# A nanobody against a Saprospirales nucleotidyltransferase domain

The target is a nucleotidyltransferase domain-containing protein from Saprospirales, possibly just one domain of it. The site spans a helix, a neighbouring strand and the loops around them. The binder is a nanobody, and numbering runs sequentially along each chain instead of following an antibody scheme.

Target sequence: MEKSIHNDPLIKKLGEYFDNQPIVKVYLFGSFAKHKQREDSDIDLYVEFDPNVPIGLEYVKIYLDLKELTGREVDLVTEKSISKYIKSRVEKEKILIYERKAA

Starting nanobody: EVQLVESGGGLVQPGGSLRLSCAASGFTSSPYIMAWFRQAPGKEREFVAESWRGDSPSYGASVVGRFTMSRDDSKNTVYLQMNSLRAEDTAVYYCAAVELRGGRVAGYYWGQGTLVTVSS

Predicted structure:
């Protein structure tokens, strides 16, 4: 891979967004993680939220913000919402793209 | 049409208890996330409790240990048991629900609110 996914302008833009959210880690999976994305590919994200912050309706806000920020359809999943049918695929494919610095 | 209807609010003395209900209708299955919020006059809406399907509830710091949320998915109803009530718990209490379809938000909804007044 000539350039790391971490140097992709979209990934950097997402990282700046995540810094302002109750988010600890974000992983990319699906076509983006495998470098097979097309112009119209969905972006598939697995998110670990701050366990000390109730997420509730923040989940909806984050989901909508990511659609706007990326200009793409977004699949946003967490440990609590991930389907058992895709969980092993996500674990196999996922690439860490964001991690909050330790306090 | 999807509706959330809160009930059980009223006037109660400090130290008392109330049980709020939120009946959800128009859903084909229980929403993935159900939540309670409250708003006191002149203040921003405050998180009270939430429950994700199949998981234990979480609570806001101001109510933990005093309030208990539960769900009855067979009736699409959530409850908020409020014990040891204080004057600062006076607010309109709102139910909220989020439908998920895979990794996408299929819908999110608010109820009309029910007033809880804690006063001697």
């Amino acid at each position: 891979m000539e350039k790391s996914i971490h140097n992709d302008p979209l990934i950097k833009k997402l990282g700046e967004y995540f810094d302002n959210q109750p988010i600890v880690k974000v992983y990319l999976f699906g076509s983006f993680a495998k470098h097979k994305q097309r112009e119209d590919s969905d972006i598939d994200l697995y998110v670990e939220f701050d366990p000390n912050v109730p997420i509730g309706l923040e989940y909806v806000k984050i989901y909508l913000d990511l659609k706007e920020l990326t200009g793409r359809e977004v699949d946003l999943v967490t440990e609590k919402s991930i389907s058992k049918y895709i969980k092993s695929r996500v674990e196999k494919e996922k690439i860490l793209i964001y991690e909050r610095k330790a306090a | 049409e999807v509706q959330l209807v809160e009930s059980g609010g009223g006037l109660v003395q400090p130290g008392g208890s109330l049980r709020l209900s939120c009946a959800a209708s128009g859903f084909t299955s229980s929403p993935y996330i159900m939540a309670w919020f409250r708003q006191a006059p002149g203040k921003e809406r405050e998180f009270v409790a939430e429950s994700w399907r199949g998981d234990s509830p979480s609570y806001g710091a101001s109510v933990v240990g005093r309030f208990t949320m539960s769900r009855d998915d067979s009736k699409n109803t959530v409850y908020l048991q409020m014990n040891s009530l204080r004057a600062e718990d006076t607010a309109v209490y709102y139910c909220a629900a989020v439908e998920l379809r895979g990794g996408r938000v299929a819908g999110y909804y608010w109820g009309q609110g029910t007033l809880v007044t804690v006063s001697s």

All structures and binding changes here are computed predictions, unconfirmed by measurement.

At the start, the nanobody's CDR3 loop lies against target helix residues Y59, V60 and Y63 and reaches the strand at D75 and L76. CDR1 and CDR2 meet target K80, CDR2 also touches the target's P54 to G56 stretch, and framework side chains cover target L57. Every swap is made in the nanobody, on the best design so far.

## G103->F

If G103->F were built, would it beat the starting design? Probably not; the two are predicted to be about even.

G103, in CDR3, makes a backbone-to-backbone hydrogen bond with target L76. Phenylalanine keeps it, adds a backbone hydrogen bond to target Y59, and lays its ring against target D75, V77, S81 and I86. Nanobody Y32 meanwhile stops packing against target K80. There seems to be room for a ring, but it brings no clear gain and is not kept.

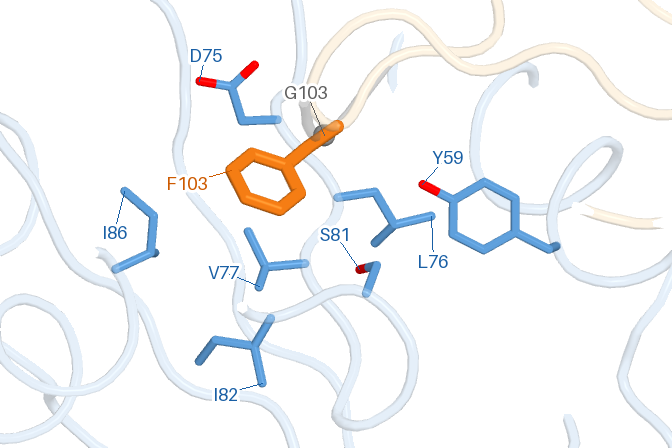
G103->F near target L76, V77 and I86, with the old side chain gray, the new one orange and target residues blue. Only one of the repeated predictions is pictured each time, with dashes for its possible hydrogen bonds; a bond that most other predictions lack is treated as absent in the text.

## Y32->R, L100->V and R104->Y

Which way does predicted affinity move with Y32->R, L100->V and R104->Y? Sharply downward.

In CDR1, Y32 touches target K80 and S81 and hydrogen-bonds to the K80 backbone. In CDR3, L100 rests on target Y59, while R104 forms salt bridges with target D42, E73 and D75. The variant has no reliable modelled pose. Removing a positive charge from an acidic patch may hurt, but the swaps cannot be judged separately.

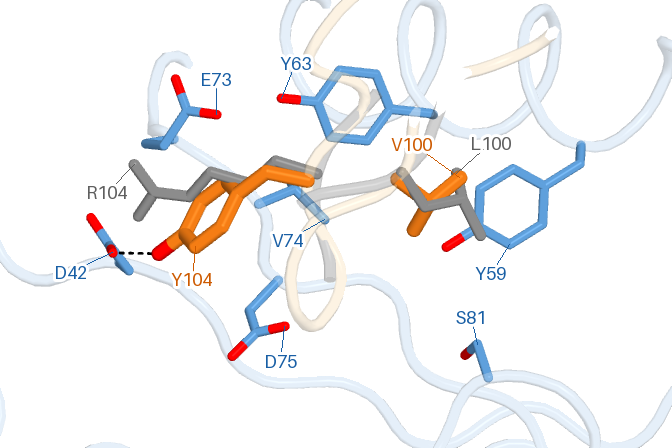
R104->Y and L100->V with target D42, Y59, E73 and D75.

## G103->L

Suppose we need a binder at least as good as the best design so far: does G103->L clear that bar? No, it is predicted to fall far short.

Leucine touches target D75 and V77, but glycine's backbone bond to target L76 disappears, as does the packing of nanobody Y32 on target K80. A branched side chain may fit this surface less well than a flat ring. The starting design stays.

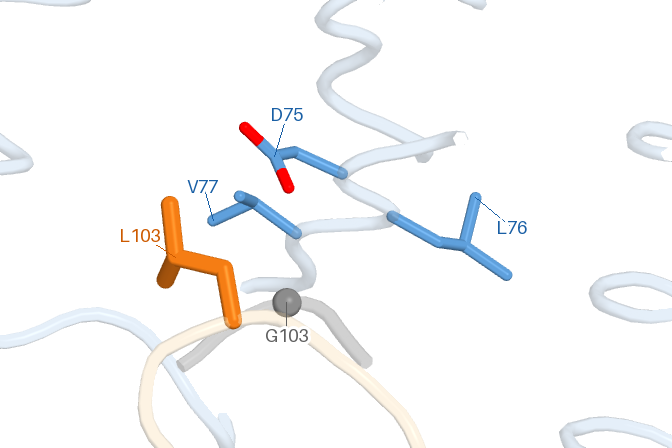
G103->L beside target D75, L76 and V77.

## Y32->I

Would a Y32->I variant outdo the best design so far? Most likely, yes: it is predicted to bind better.

Isoleucine gives up tyrosine's hydrogen bond and its packing on target K80 and S81, and only grazes K80. Nanobody W52 gains contact with target T78 and loses it with I55. These contacts do not explain the gain, though the smaller residue may let nearby loops settle differently. Y32->I is carried forward.

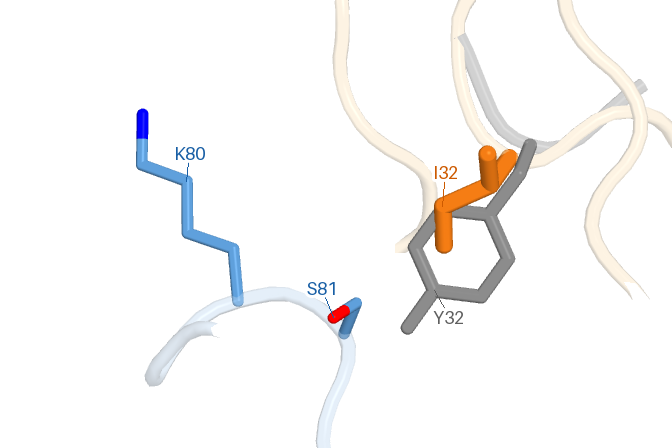
Y32->I beside target K80 and S81.

## Y108->G

Where does Y108->G take the predicted affinity? Downward.

Y108, late in CDR3, covers V60 and L64 on the target helix. Glycine only brushes target L57 and V60, and framework F37 loses its contact with L57. New contacts by nanobody I32, I33 and W52 do not appear to compensate. Having no side chain probably leaves V60 too exposed and may loosen the loop, so tyrosine stays.

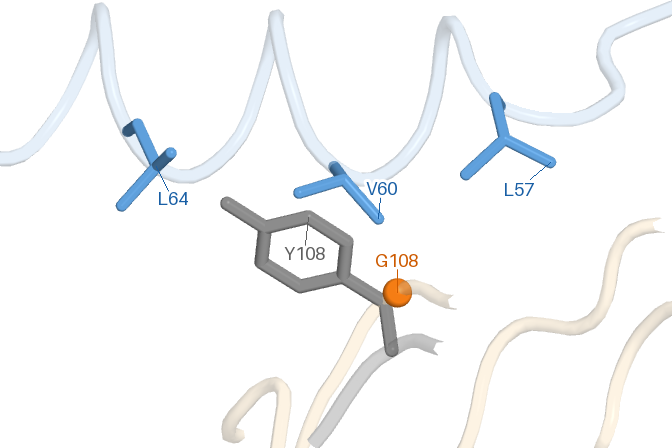
Y108->G with target L57, V60 and L64.

## V98->L, L100->T and R104->Y

Does a variant with V98->L, L100->T and R104->Y at least match the best design so far? No, its predicted binding is far weaker.

In CDR3, L98 adds target Y59 to valine's contact with V60, but T100 loses leucine's hold on Y59. Y104 trades the salt bridges for a hydrogen bond to target D42 and packing along V74 and D75. Nanobody I33, W52 and A96 also lose contacts. Both the lost charge and the shorter, polar residue at 100 could contribute.

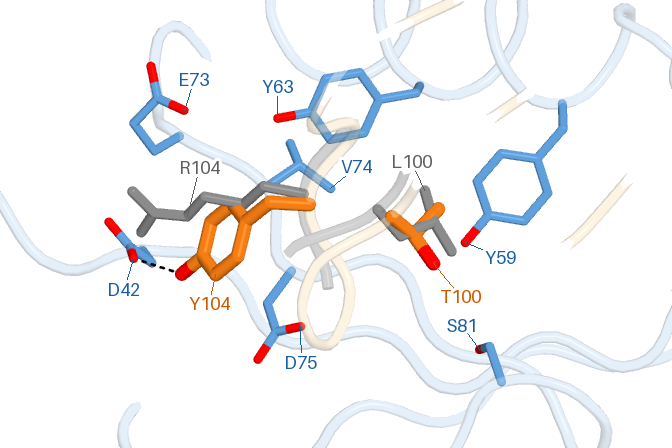
R104->Y and L100->T with target D42, Y59, V74 and D75.

## D55->A, A96->K and R104->Y

Assuming D55->A, A96->K and R104->Y were built together, would they beat the best design so far? Probably not; the prediction is far worse.

Alanine removes the salt bridge between CDR2's D55 and target K80. K96 still touches target L57, but brings a charge to a nonpolar contact. Y104 again hydrogen-bonds to target D42 in place of the salt bridges, and nanobody V105 slips off target V60. Every variant carrying Y104 has fared badly, though none tests it alone.

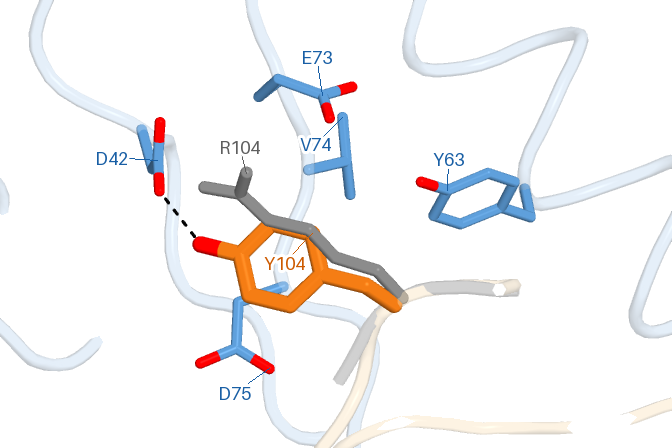
R104->Y among target D42, E73, V74 and D75.

## R104->L

In which direction does R104->L shift the computed affinity? Steeply down.

Arginine pairs with target D42, E73 and D75 while packing against Y63. With leucine, the complex cannot be modelled with confidence. This swap stands alone, so leucine is a poor substitute in this design, plausibly because it offers the acidic patch neither charge nor hydrogen bonds. R104 stays.

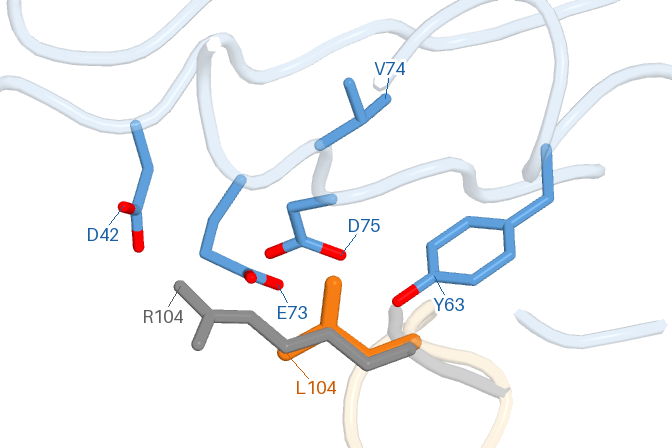
R104->L with target D42, Y63, E73 and D75.

## G103->Y

Is G103->Y at least the equal of the best design so far? Yes, and it is predicted to surpass it.

Tyrosine preserves glycine's backbone bond with target L76 and spreads over target D75, V77, S81, I82 and I86. It also hydrogen-bonds to target S83, including its backbone, while nanobody W52 lets go of target T78. Phenylalanine only broke even, so the hydroxyl probably matters, although that trial preceded Y32->I. G103->Y is carried forward.

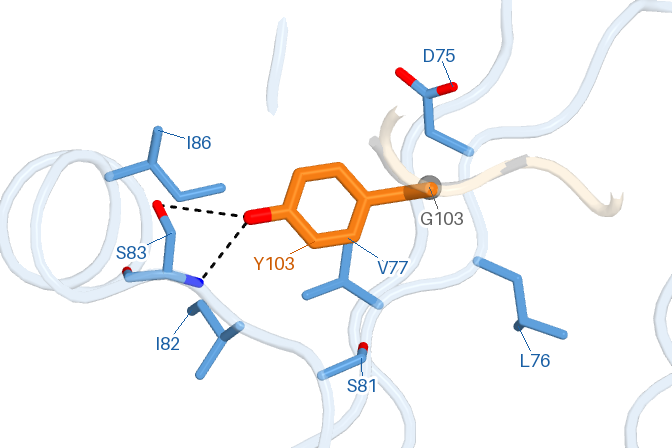
G103->Y against target L76, V77, I82, S83 and I86.

## S58->N, Y103->Q and Y108->K

Would S58->N, Y103->Q and Y108->K together improve on the best design so far? Probably not; they are expected to fall short.

In CDR2, N58 touches target P54 just as serine does. Q103 keeps the L76 backbone bond but loses target S81, I82 and S83. K108 retains target V60 and adds L57, while nanobody L100 leaves target Y59. The reduced coverage at 103 is a plausible cause, but it is not isolated.

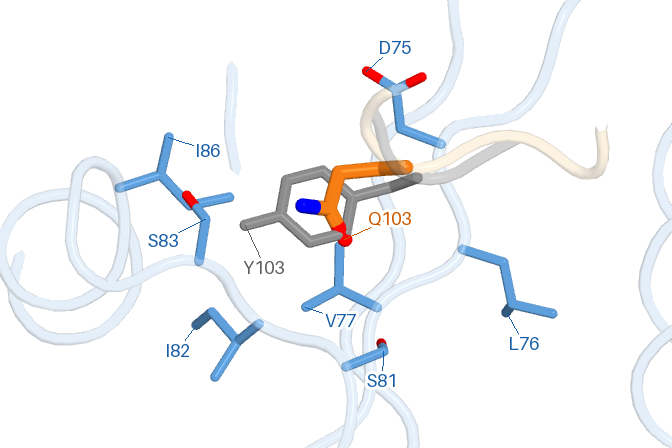
Y103->Q with target L76, V77, S83 and I86.

## V105->G

What happens to predicted affinity with V105->G? It drops a long way.

V105, in CDR3, nestles among Y59, V60 and Y63 of the target helix. With glycine, no trustworthy pose emerges. Removing this compact hydrophobic side chain probably leaves a gap and makes the loop more flexible. Valine stays.

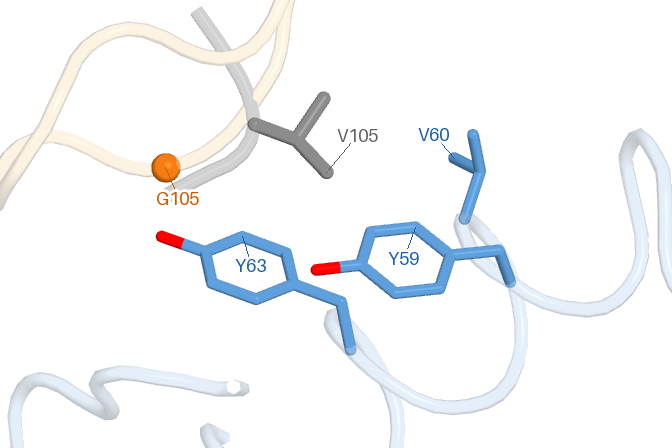
V105->G laid onto the earlier design's pose, beside target Y59, V60 and Y63.

## Y108->D

Does Y108->D meet the standard of the best design so far? Yes, it is predicted to roughly match it.

By now Y108 packs only against target V60, and aspartate does the same, although nanobody L100 loses target Y59. Alongside the glycine result, this suggests that having a side chain at 108 matters more than its chemistry. Without a gain, the swap is not kept.

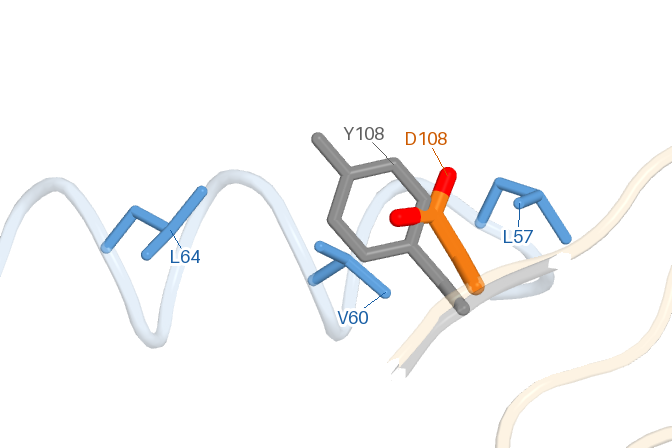
Y108->D with target L57, V60 and L64.

## W52->D, L100->Y and Y103->H

If W52->D, L100->Y and Y103->H were combined, would the result beat the best design so far? Probably not; it is predicted to be much weaker.

W52, in CDR2, spans target Y59 and K80, L100 also meets Y59, and Y103 reaches target S83. The variant yields no dependable pose, so new contacts cannot be read. Exchanging a large ring for a small acid is the most drastic change, but any of the swaps may be responsible.

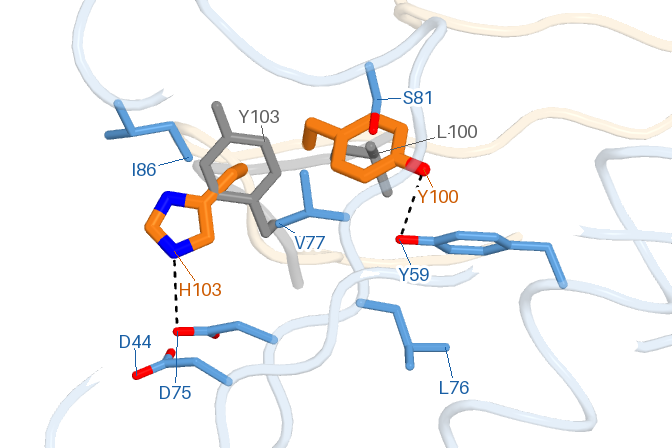
Y103->H and L100->Y with target Y59, V77, S81 and I86.

## L100->M, Y103->L and Y108->R

Which way do L100->M, Y103->L and Y108->R push the modelled affinity? Far downward.

M100 maintains the contact with target Y59, and R108 keeps V60 while adding L57. L103 retains target D75 and V77 but loses the S81 to I86 region, including the S83 hydrogen bonds. The L76 backbone bond survives this time. That points to poor coverage as leucine's recurring weakness at 103, though the other swaps may contribute.

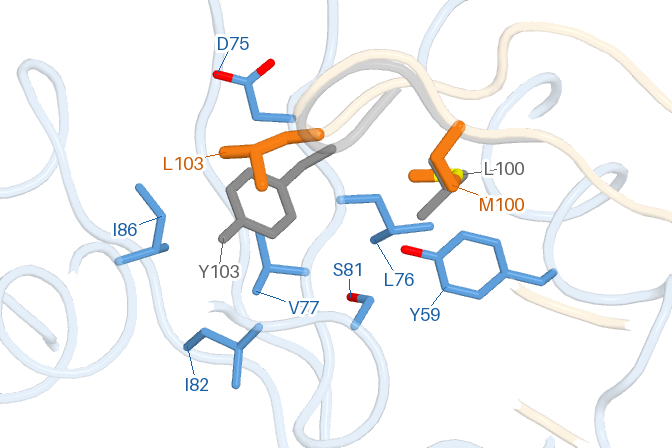
Y103->L and L100->M with target Y59, D75, V77 and I86.

## D55->Y, R104->I and Y108->W

Can a variant with D55->Y, R104->I and Y108->W keep up with the best design so far? Yes, the prediction puts them about level.

Y55 replaces the salt bridge to target K80 with packing and a hydrogen bond to the target E79 backbone. I104 loses its salt bridges but still touches target Y63 and E73, and W108 covers target V60 and L64. A charge at 104 is therefore not essential in every setting. The new aromatics, or the Y103 gained since the R104->L trial, may compensate. None of these swaps is kept.

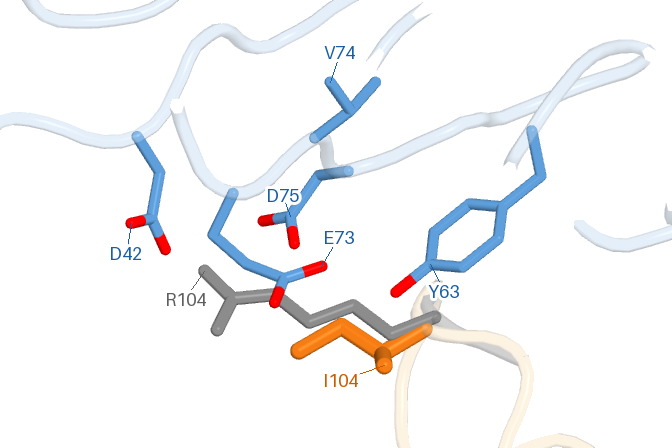
R104->I with target D42, Y63, E73 and D75.

## W52->Y

Would W52->Y come out ahead of the best design so far? Probably not; it is predicted to trail badly.

Tyrosine keeps tryptophan's contact with target K80 and gains a hydrogen bond to target T78, but no longer reaches Y59. The larger ring seems needed to span the helix and the K80 loop, and a new hydrogen bond does not make up for it. W52 stays.

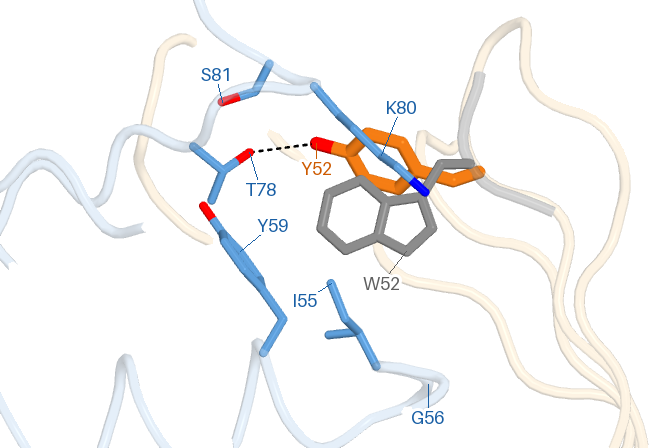
W52->Y with target Y59, T78 and K80.

## S58->M, R104->K and Y108->V

How does predicted affinity respond to S58->M, R104->K and Y108->V? It rises.

Where serine touches only target P54, methionine extends along N52, V53 and P54. K104 keeps salt bridges with target D42 and D75, retains only packing with E73, and adds V74. V108 still meets target V60, while nanobody A96 loses target L57. Methionine's wider reach may help, but the credit belongs to the set, and all three are carried forward.

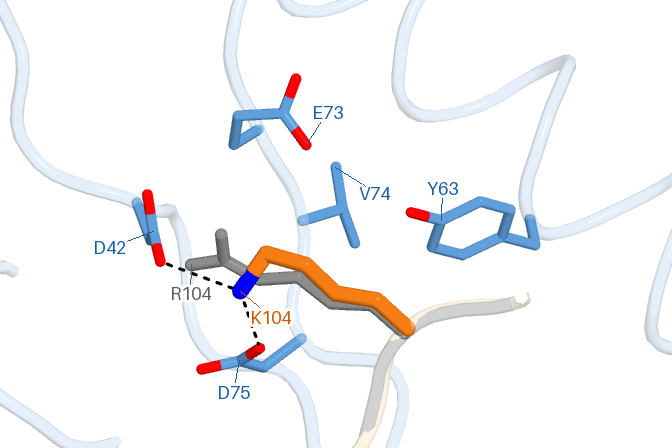
R104->K with target D42, Y63, V74 and D75.

## The resulting design

The best design overall carries Y32->I, S58->M, G103->Y, R104->K and Y108->V. It is predicted to bind far better than the start, with a confidently modelled interface.

Final nanobody: EVQLVESGGGLVQPGGSLRLSCAASGFTSSPIIMAWFRQAPGKEREFVAESWRGDSPMYGASVVGRFTMSRDDSKNTVYLQMNSLRAEDTAVYYCAAVELRGYKVAGVYWGQGTLVTVSS

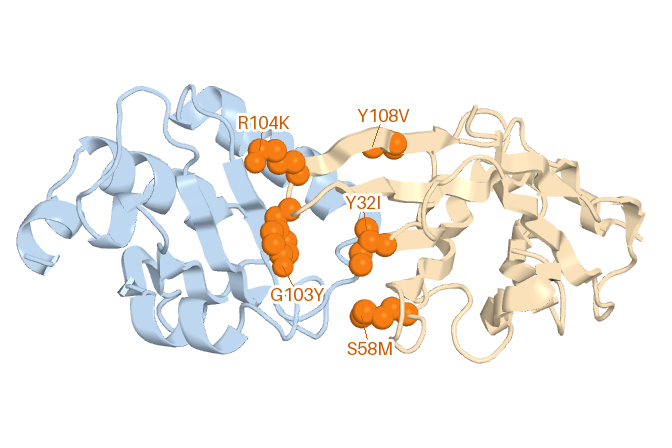
The final complex, with the target pale blue, the nanobody pale orange and side chains that differ from the start as orange spheres.

## What this target wants

The predictions favor hydrophobic cover for the target helix, with nanobody V105 among target Y59, V60 and Y63, and W52 spanning Y59 and K80. At nanobody 103 they favor tyrosine, which lies over target V77 and I86 and hydrogen-bonds to S83. At 104, lysine or arginine suits the acidic patch around target D42 and D75, although isoleucine is tolerated in one combination.

At the edges, the predictions prefer isoleucine to tyrosine at nanobody 32, accept varied side chains at 108, and support methionine at 58 only as part of a set. Nanobody F37 and W110 on target L57, and F47 and E50 around target P54 to G56, are present in both the starting and final interfaces but are never varied.

The predictions argue against glycine at 105 or 108, leucine at 103 or 104, and a smaller side chain at 52, with tyrosine at 104 suspect as well.